# Substitutions in an antibody Fv modelled against the NrdR ATP-cone domain

A lysine on a helix, within reach of both antibody chains, stood at the centre of the site. The target was the ATP-cone domain of the transcriptional repressor NrdR from Hyphomonas neptunium, and the binder was an antibody Fv. All structures and outcomes described here came from computational prediction, and none was measured in an experiment.

Target sequence: IIVVKRDGKRSLFDREKLQRSILIALRKRPVDRDRIDQMVSGIVRKLESGGETEVPSSEVGELVMEALKRVDPVGYVRYASVYRDFKDPSD

Starting design: VH: QVQLQESGPGLVKPSQTLSLTCSFSGFSFSSRSYAVGWIRQPSGKGLEWLAHINSGGSTYYNPSLKSRLTISKDTSKNQVSLKITSVTAADTAVYFCARLRRPFYDFDSWGQGTLVTVSS VL: DIQMTQSTSSLSASVGDRVTITCRASQSLLGLVNWYQQKPGKAVKLLIYWAGSLASGVPSRFSGSGSGTDYTLTISSLQQEDFATYFCQQHYGLPYTFGQGTKLEIK

In silico complex, binder last:
């Protein structure tokens, strides 16, 4: 899957980069590693099940925000404050 | 306000082609955010996903019916159409069109459905 | 195809009851399950997406949970308007498949 950023730049989807951004948002939060791994796996599966080879980075950000909202509201607020308007979650 | 409305023939004879049209309003089909699909429900039975089409034109079909289904769109008319060839009594059902919301892939808005009966 | 099984086809309950409807998948779904409500003569309504996210305009008495193969829809205090048929649906993969439905009836 190729992620297309707002500026039109393309990069290959990177699961480890996504996981690192989520770990940063959840730094010092009481969310165990297994829960984070399952969240990341669910996001990856949603991207794959869409059936498209290219996805906008904004869609990845929407999935991350929704997953965090269910898991840890503080982590969600942290993530949303950086990425809500114009930033990509994979930057 | 999002609205979807199905229209169809009501009655179709066996072996003929069933043609259905979904007319919708309240969202842009030129937006990547949505797809439109078809789900059917035989009387007293469960729901069966048939097909959907993305705003970009990519089509997806239920493999159990794939050879008989064609989904298409007319973006300028805000319409999505479904054809089912070689119908039998098993195709008698209420047919729904529904909007598929990306990237969550939930059917977040449905039409009220149209009954199609296949009978000689 | 992924099979979604709602083992209870019909359930009787009274207004005010806490009701739980269950859905089991033939494989692990990573939480990729939606729930819908259907009433006769009305458009189907999305209630819950992605296992536990509440759809816009849906009352907070509705909640969803689950992981792996087992998912539930809960109504915390049943209201008169909640008597309907409820379907789970997986969106883990194509073809999208639905449970056969659980009809919630007034006792």
């Amino acid at each position: 899957i190729i992620v297309v950023k707002r500026d039109g730049k393309r990069s290959l989807f990177d699961r480890e980069k996504l996981q690192r951004s989520i770990l940063i948002a959840l730094r010092k939060r009481p969310v165990d590693r297994d829960r984070i791994d399952q969240m990341v796996s669910g996001i990856v599966r949603k991207l794959e099940s869409g059936g498209e080879t290219e996805v906008p980075s904004s869609e990845v950000g929407e999935l991350v925000m929704e997953a965090l909202k269910r898991v840890d509201p503080v982590g969600y607020v942290r993530y949303a404050s950086v990425y809500r308007d114009f930033k990509d979650p994979s930057d | 306000q999002v609205q979807l409305q199905e229209s169809g023939p009501g009655l179709v004879k066996p072996s003929q082609t069933l043609s259905l049209t979904c007319s919708f309003s309240g969202f842009s089909f030129s937006s990547r955010s949505y797809a439109v699909g078809w789900i059917r429900q035989p009387s007293g039975k469960g729901l069966e996903w048939l097909a959907h089409i993305n705003s970009g034109g990519s089509t997806y079909y239920n493999p159990s019916l794939k050879s008989r289904l064609t989904i298409s769109k007319d973006t300028s008319k805000n319409q999505v159409s479904l054809k089912i060839t070689s119908v039998t009594a098993a195709d008698t059902a209420v047919y729904f069109c529904a909007r598929l919301r990306r990237p969550f892939y939930d059917f977040d808005s449905w039409g009220q459905g149209t009954l199609v009966t296949v009978s000689s | 195809d992924i099979q979604m099984t709602q083992s209870t086809s019909s359930l009787s309950a009274s207004v005010g009851d806490r009701v739980t409807i269950t859905c089991r998948a033939s494989q692990s779904l990573l939480g990729l399950v939606n729930w819908y409500q259907q009433k006769p003569g009305k458009a189907v309504k999305l209630l819950i997406y992605w296992a536990g996210s509440l759809a816009s305009g849906v009352p907070s008495r509705f909640s969803g949970s689950g992981s792996g193969t087992d998912y539930t829809l809960t109504i915390s205090s049943l209201q008169q308007e909640d008597f309907a048929t409820y379907f789970c649906q997986q969106h883990y993969g194509l073809p999208y498949t639905f449970g056969q439905g659980t009809k919630l009836e007034i006792k």

Residues are numbered sequentially along each chain, without an antibody numbering scheme. The central lysine, target Lys46, lay against light Leu32, Trp50 and His91 and formed a hydrogen bond with the backbone of heavy Phe104. Its helix led into a target loop carrying Glu52, while a second helix presented Glu59, Glu62, Leu63, Glu66 and Arg70. Each mutant was made from, and compared with, the best design so far, called the baseline.

## 1. Heavy N54Y and Y105Q

Heavy N54Y with Y105Q left predicted binding about the same, and the baseline was retained. Heavy Asn54 had hydrogen-bonded to target Glu52, whereas tyrosine rested against that residue and bonded to the backbone of target Gly50. Heavy Tyr105 had covered Gly50, which glutamine only grazed. Elsewhere, heavy Tyr60 gained a bond to the backbone of target Gly51, and the salt bridge to target Glu59 passed from heavy Arg32 to Arg102. Gains and losses may have cancelled.

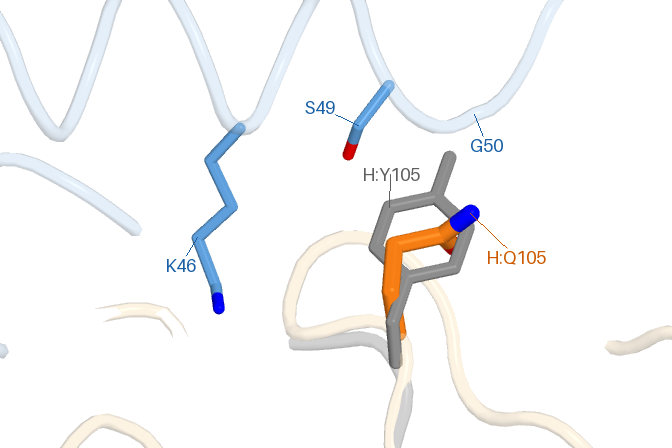
Heavy Y105Q beside target Lys46, Ser49 and Gly50, with the old side chain in gray, the new one in orange and target residues in blue. Dashes in these pictures mark polar contacts in a single prediction; the text goes by what most predictions agree on, which may be fewer bonds.

## 2. Light L94M

Light L94M gave a better predicted binder and became the baseline. The leucine, in CDR-L3, had made no steady target contact, while methionine lightly brushed target Ser49 and Gly50. Nearby, light Tyr96 gained a hydrogen bond to the backbone of target Ser49. Because the methionine's own contact was slight, its flexible, unbranched side chain may have helped mainly by letting the loop settle against the end of the helix.

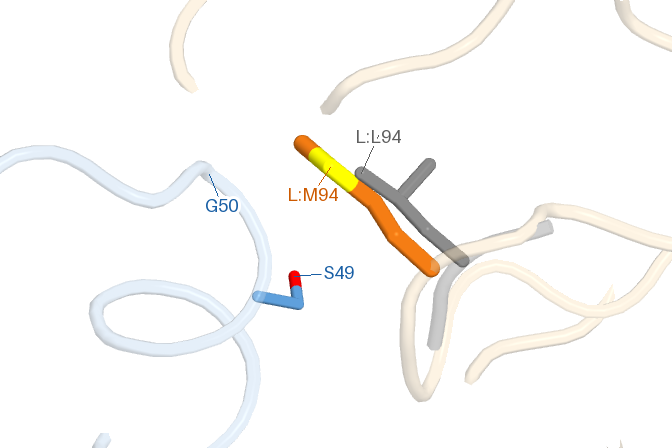
Light L94M with target Ser49 and Gly50.

## 3. Heavy F104L

The heavy F104L mutant was neither a better nor a poorer predicted binder and was not kept. In CDR-H3, phenylalanine had lain across target Lys46, Glu62, Leu63 and Glu66. Leucine kept only the Glu66 packing and the backbone hydrogen bond to Lys46, and light Ser53 lost its bond to target Glu66. The broad coverage of the ring therefore appeared dispensable.

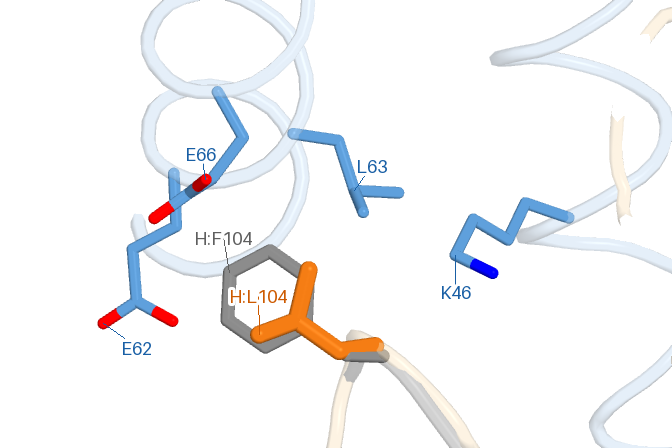
Heavy F104L with target Lys46, Glu62, Leu63 and Glu66.

## 4. Light H91A

Light H91A produced a poorer predicted binder and was discarded. The CDR-L3 histidine had pressed against target Lys46 and hydrogen-bonded to target Ser49 through both side chain and backbone. Alanine scarcely reached either residue, and heavy Phe104 also lost its packing against the lysine. A methyl group was probably too small to fill this space, and it offered no polar atoms in place of the imidazole.

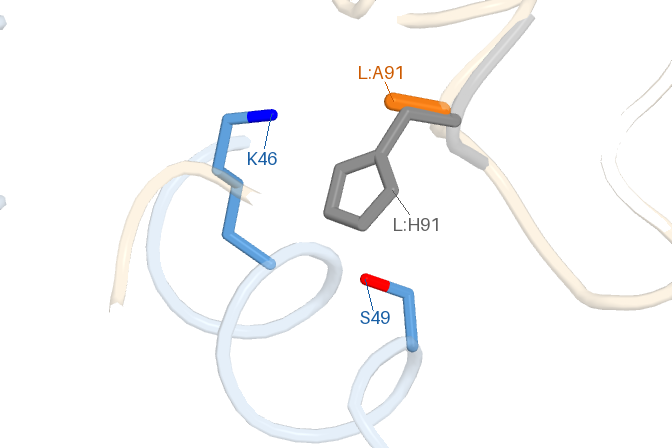
Light H91A with target Lys46 and Ser49.

## 5. Heavy R32Y and light S53R

Combining heavy R32Y with light S53R made a far poorer predicted binder, so the baseline stood. Heavy Arg32, in CDR-H1, had formed a salt bridge with target Glu59, bonded to the Glu54 backbone and leaned on Pro56. Light Ser53, in CDR-L2, had bonded to target Glu66. The mutant could not be placed reliably on the target, leaving its contacts unknown. Loss of a positive charge beside an acidic patch was one plausible cause, and crowding by the new arginine another.

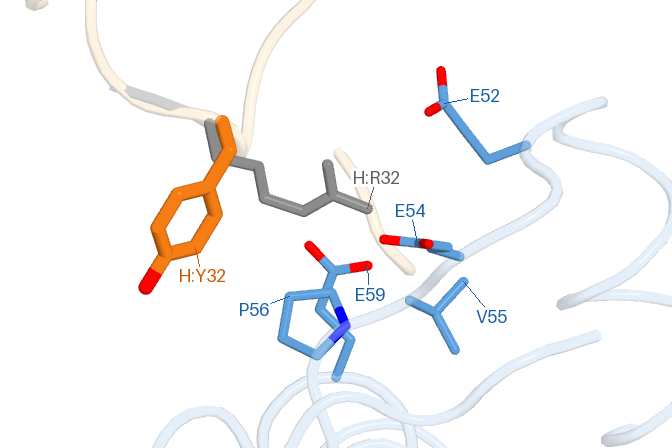
Heavy R32Y, overlaid on the baseline pose, with target Glu52, Glu54, Val55, Pro56 and Glu59.

## 6. Heavy Y105G and light Y92F

Heavy Y105G with light Y92F was a poorer predicted binder and was set aside. At light position 92, phenylalanine preserved the tyrosine's packing and backbone hydrogen bond with target Arg45. Glycine at heavy position 105 gave up the contact with target Gly50, and other CDR-H3 contacts disappeared, including the salt bridge from heavy Arg102 to target Glu52. This pattern suggested a loosened loop, although the substitutions were not tested separately.

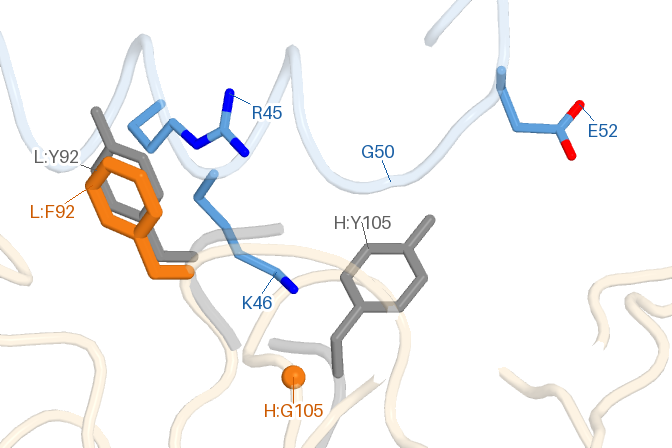
Light Y92F and heavy Y105G with target Arg45, Lys46, Gly50 and Glu52.

## 7. Light L32Y and Y49F

Together, light L32Y and Y49F yielded a far poorer predicted binder, which was not adopted. Tyrosine at CDR-L1 position 32 retained the leucine's contacts with target Gly42, Arg45 and Lys46 and added hydrogen bonds to the target backbone. Phenylalanine at framework position 49 still touched target Glu66 but lacked the hydroxyl that had bonded to it. Light His91 and Tyr96 lost backbone-mediated bonds with target Ser49, so the new contacts may have come at the cost of displacing CDR-L3.

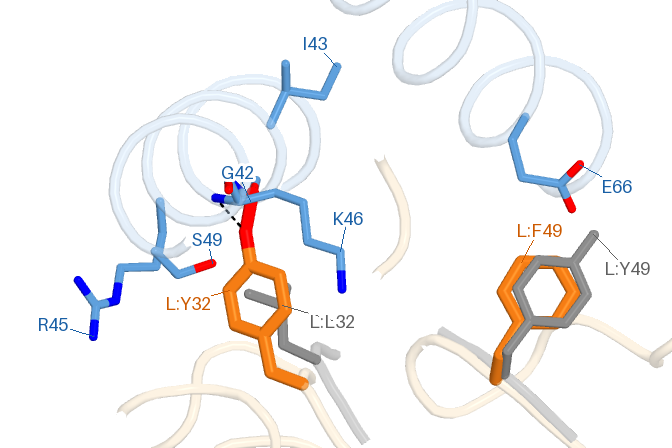
Light L32Y and Y49F with target Gly42, Ile43, Arg45, Lys46, Ser49 and Glu66.

## 8. Heavy P103V

With heavy P103V, the Fv became a far poorer predicted binder, and proline was retained. Both residues sat against target Glu59, Glu62 and Leu63, so the contacts did not explain the result. Proline restricts its own backbone, and it may have held CDR-H3 in a shape suited to this helix.

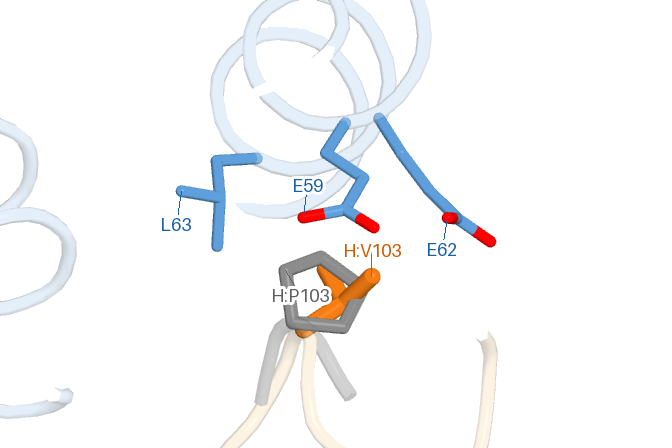
Heavy P103V with target Glu59, Glu62 and Leu63.

## 9. Heavy F104H

Heavy F104H made no clear difference to predicted binding and was not carried forward. Histidine kept the backbone hydrogen bond to target Lys46 and the packing against Lys46 and Glu66, but no longer covered Glu62 or Leu63. Light Met94 settled onto target Gly50, while light Ser53 lost its bond to target Glu66. As with leucine, a smaller side chain seemed sufficient here.

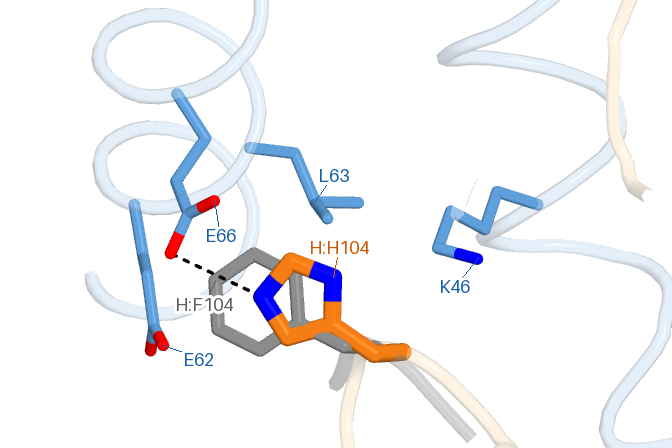
Heavy F104H with target Lys46, Glu62, Leu63 and Glu66.

## 10. Heavy P103A and light L32I

The mutant carrying heavy P103A and light L32I was a far poorer predicted binder and was dropped. The proline had contacted target Glu59, Glu62 and Leu63, and the leucine target Gly42, Arg45 and Lys46. No dependable model of the new complex emerged for comparison. The outcome was consistent with a need for proline, but a contribution from the β-branched isoleucine could not be excluded.

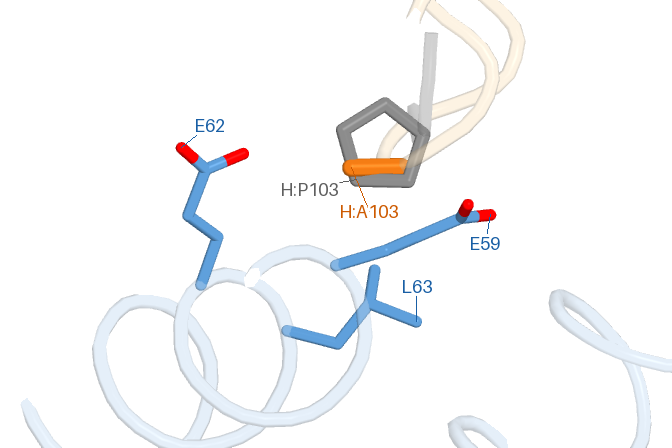
Heavy P103A with target Glu59, Glu62 and Leu63.

## 11. Heavy Y60Q and F104Y

Heavy Y60Q plus F104Y resulted in a poorer predicted binder, leaving the baseline in place. In CDR-H2, glutamine exchanged the tyrosine's packing against target Gly51 for a hydrogen bond to its backbone. Heavy Tyr104 kept the phenylalanine's contacts and added a bond to target Glu62. However, heavy Arg102 lost its salt bridge to target Glu52, and heavy Arg32 lost contact with target Pro56. These losses may have outweighed the new bonds, though neither substitution could be singled out.

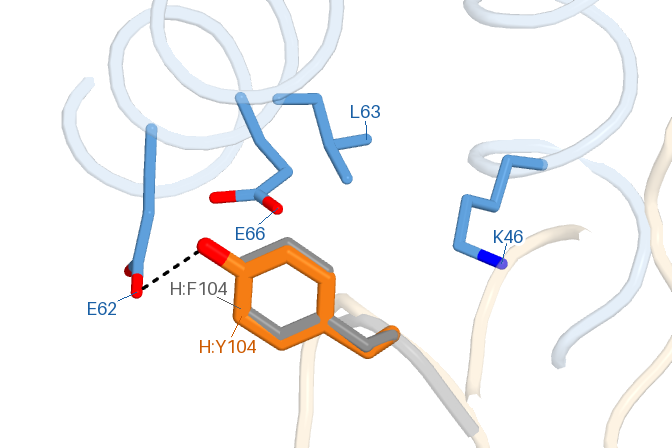
Heavy F104Y with target Lys46, Glu62, Leu63 and Glu66.

## 12. Light L32V and Y49F

Light L32V with Y49F was a comparable predicted binder, and the baseline did not change. Valine still met target Arg45 and Lys46 but fell short of Gly42. Light Phe49 again lacked the hydrogen bond to target Glu66, while light Ser53 gained one to target Arg70. This mutant differed from mutant 7 only at light position 32, which implicated the tyrosine there in the earlier large loss, probably through its bulk.

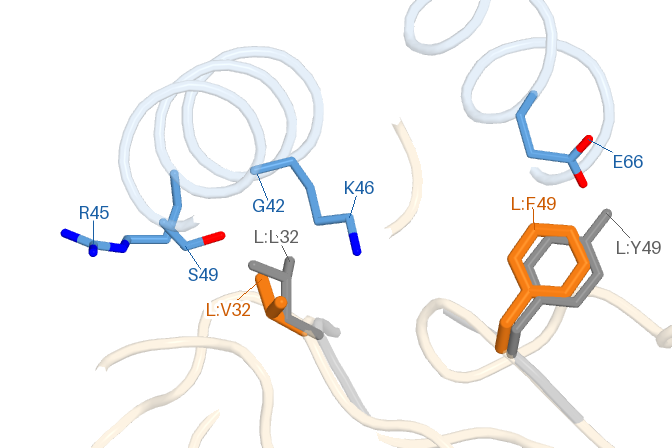
Light L32V and Y49F with target Gly42, Arg45, Lys46, Ser49 and Glu66.

## 13. Light L30W and Y92D

Introducing light L30W and Y92D gave a poorer predicted binder, and neither was kept. Tryptophan extended the leucine's contact with target Ser41 and Gly42 to include Arg45. Aspartate formed a salt bridge with that arginine but forfeited the tyrosine's packing and backbone hydrogen bond. A charge pair that must shed water may have been a weak replacement, although the larger tryptophan could also have been responsible.

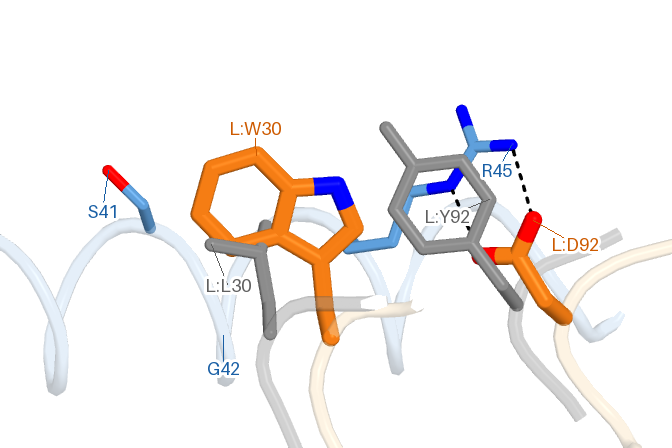
Light L30W and Y92D with target Ser41, Gly42 and Arg45.

## 14. Heavy P103L and light G93L

Heavy P103L paired with light G93L was a far poorer predicted binder and was rejected. Heavy Leu103 met the same target residues as proline. Light Gly93 had skimmed target Arg45 and Ser49, and its replacement skimmed only Arg45. Packing was lost between heavy Tyr60 and target Gly51, heavy Phe104 and target Glu62, and light Tyr49 and target Glu66. Proline and glycine both have unusual backbone preferences, so either substitution could have reshaped its loop.

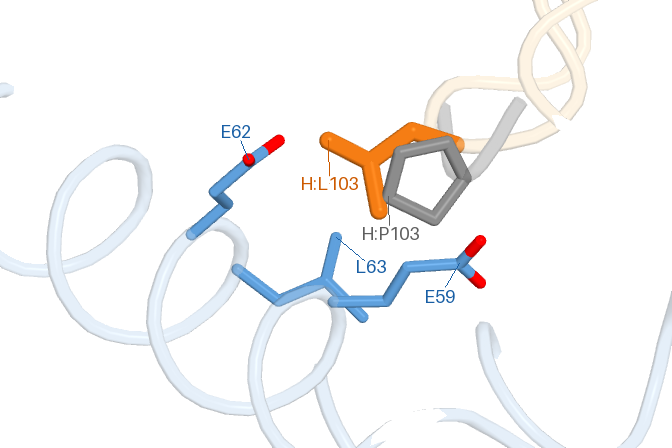
Heavy P103L with target Glu59, Glu62 and Leu63.

## 15. Heavy P103M and F104W

The adjacent substitutions heavy P103M and F104W made a far poorer predicted binder and were not retained. Methionine reproduced the proline's contacts, and tryptophan kept those of phenylalanine except with target Glu62. So small a difference hardly explained the outcome. Loss of the proline's rigidity again offered a possible reason, with the effect of the larger ring unresolved.

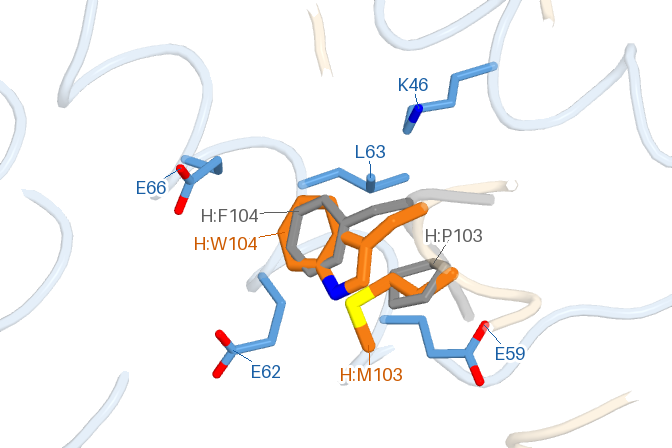
Heavy F104W and P103M with target Lys46, Glu59, Glu62, Leu63 and Glu66.

## 16. Heavy R32N and P103L

Heavy R32N with P103L led to a far poorer predicted binder, and the baseline was kept. The short, neutral asparagine only brushed target Glu59, losing the arginine's salt bridge and its contacts with target Glu54 and Pro56. Leucine preserved the proline's contacts, and heavy Tyr105 gained a bond to the backbone of target Gly50, but heavy Phe104 parted from target Glu62 and light Ser53 from target Glu66. Both the missing charge and the missing proline may have contributed.

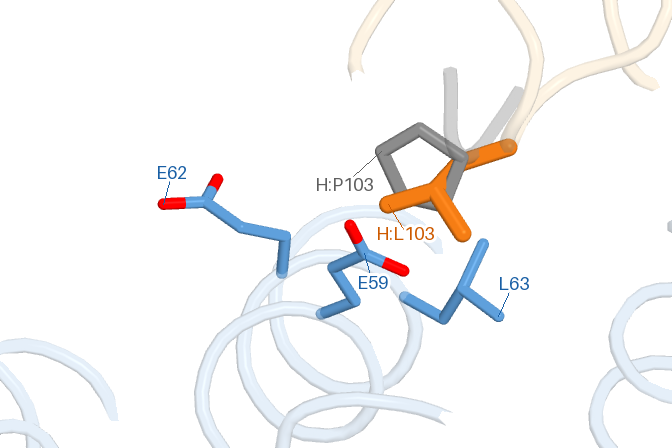
Heavy P103L with target Glu59, Glu62 and Leu63.

## 17. Heavy R102K and light A51E

Heavy R102K with light A51E produced a better predicted binder, which became the baseline. Lysine maintained the arginine's salt bridge to target Glu52. In CDR-L2, alanine had made no steady contact, whereas glutamate just reached target Arg70. New hydrogen bonds joined heavy Tyr105 to target Glu52 and light Ser53 to target Arg70, and light Met94 rested on target Gly50. Charge complementarity near Arg70 or a closer fit around Glu52 may have helped, but the gain could be assigned only to the pair.

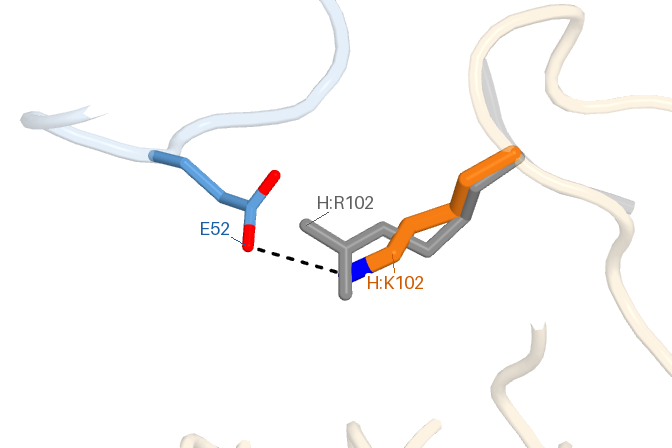
Heavy R102K with target Glu52.

## The final design

Mutant 17 was the best design overall. It carried heavy R102K, light A51E and light L94M, had a confidently modelled interface, and was a far better predicted binder than the starting Fv.

Final design: VH: QVQLQESGPGLVKPSQTLSLTCSFSGFSFSSRSYAVGWIRQPSGKGLEWLAHINSGGSTYYNPSLKSRLTISKDTSKNQVSLKITSVTAADTAVYFCARLRKPFYDFDSWGQGTLVTVSS VL: DIQMTQSTSSLSASVGDRVTITCRASQSLLGLVNWYQQKPGKAVKLLIYWEGSLASGVPSRFSGSGSGTDYTLTISSLQQEDFATYFCQQHYGMPYTFGQGTKLEIK

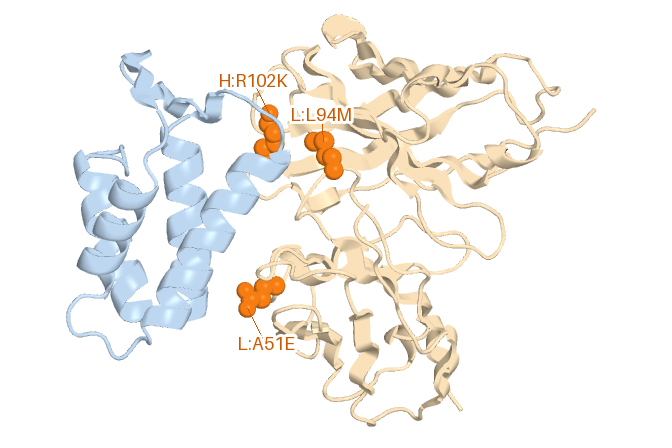
The final complex, with the target in pale blue, the binder in pale orange and side chains that differ from the start as orange spheres.

## What the target wanted from a binder

On the acidic part of the site, the predictions favored positive side chains at heavy positions 32 and 102, facing target Glu52 and Glu59, and proline at heavy position 103, against target Glu59, Glu62 and Leu63. Every mutant lacking that proline was a far poorer predicted binder, although only valine was tested alone. Heavy position 104 accepted phenylalanine, leucine or histidine, each preserving the backbone bond to target Lys46.

Around that lysine, the predictions favored histidine over alanine at light position 91, and leucine or valine over tyrosine at light position 32. Light Trp50 spanned both target helices but was never varied. Improvements came with methionine at light position 94, near target Ser49 and Gly50, and with the pairing of heavy Lys102 and light Glu51.

The clearest changes to avoid were replacing heavy Pro103, truncating light His91 and placing a bulky ring at light position 32. Evidence from paired substitutions also argued against removing the charge of heavy Arg32 or the rings of heavy Tyr105 and light Tyr92. Added hydrogen bonds and salt bridges were not enough in themselves, and the predictions favored them where the existing interface stayed largely intact.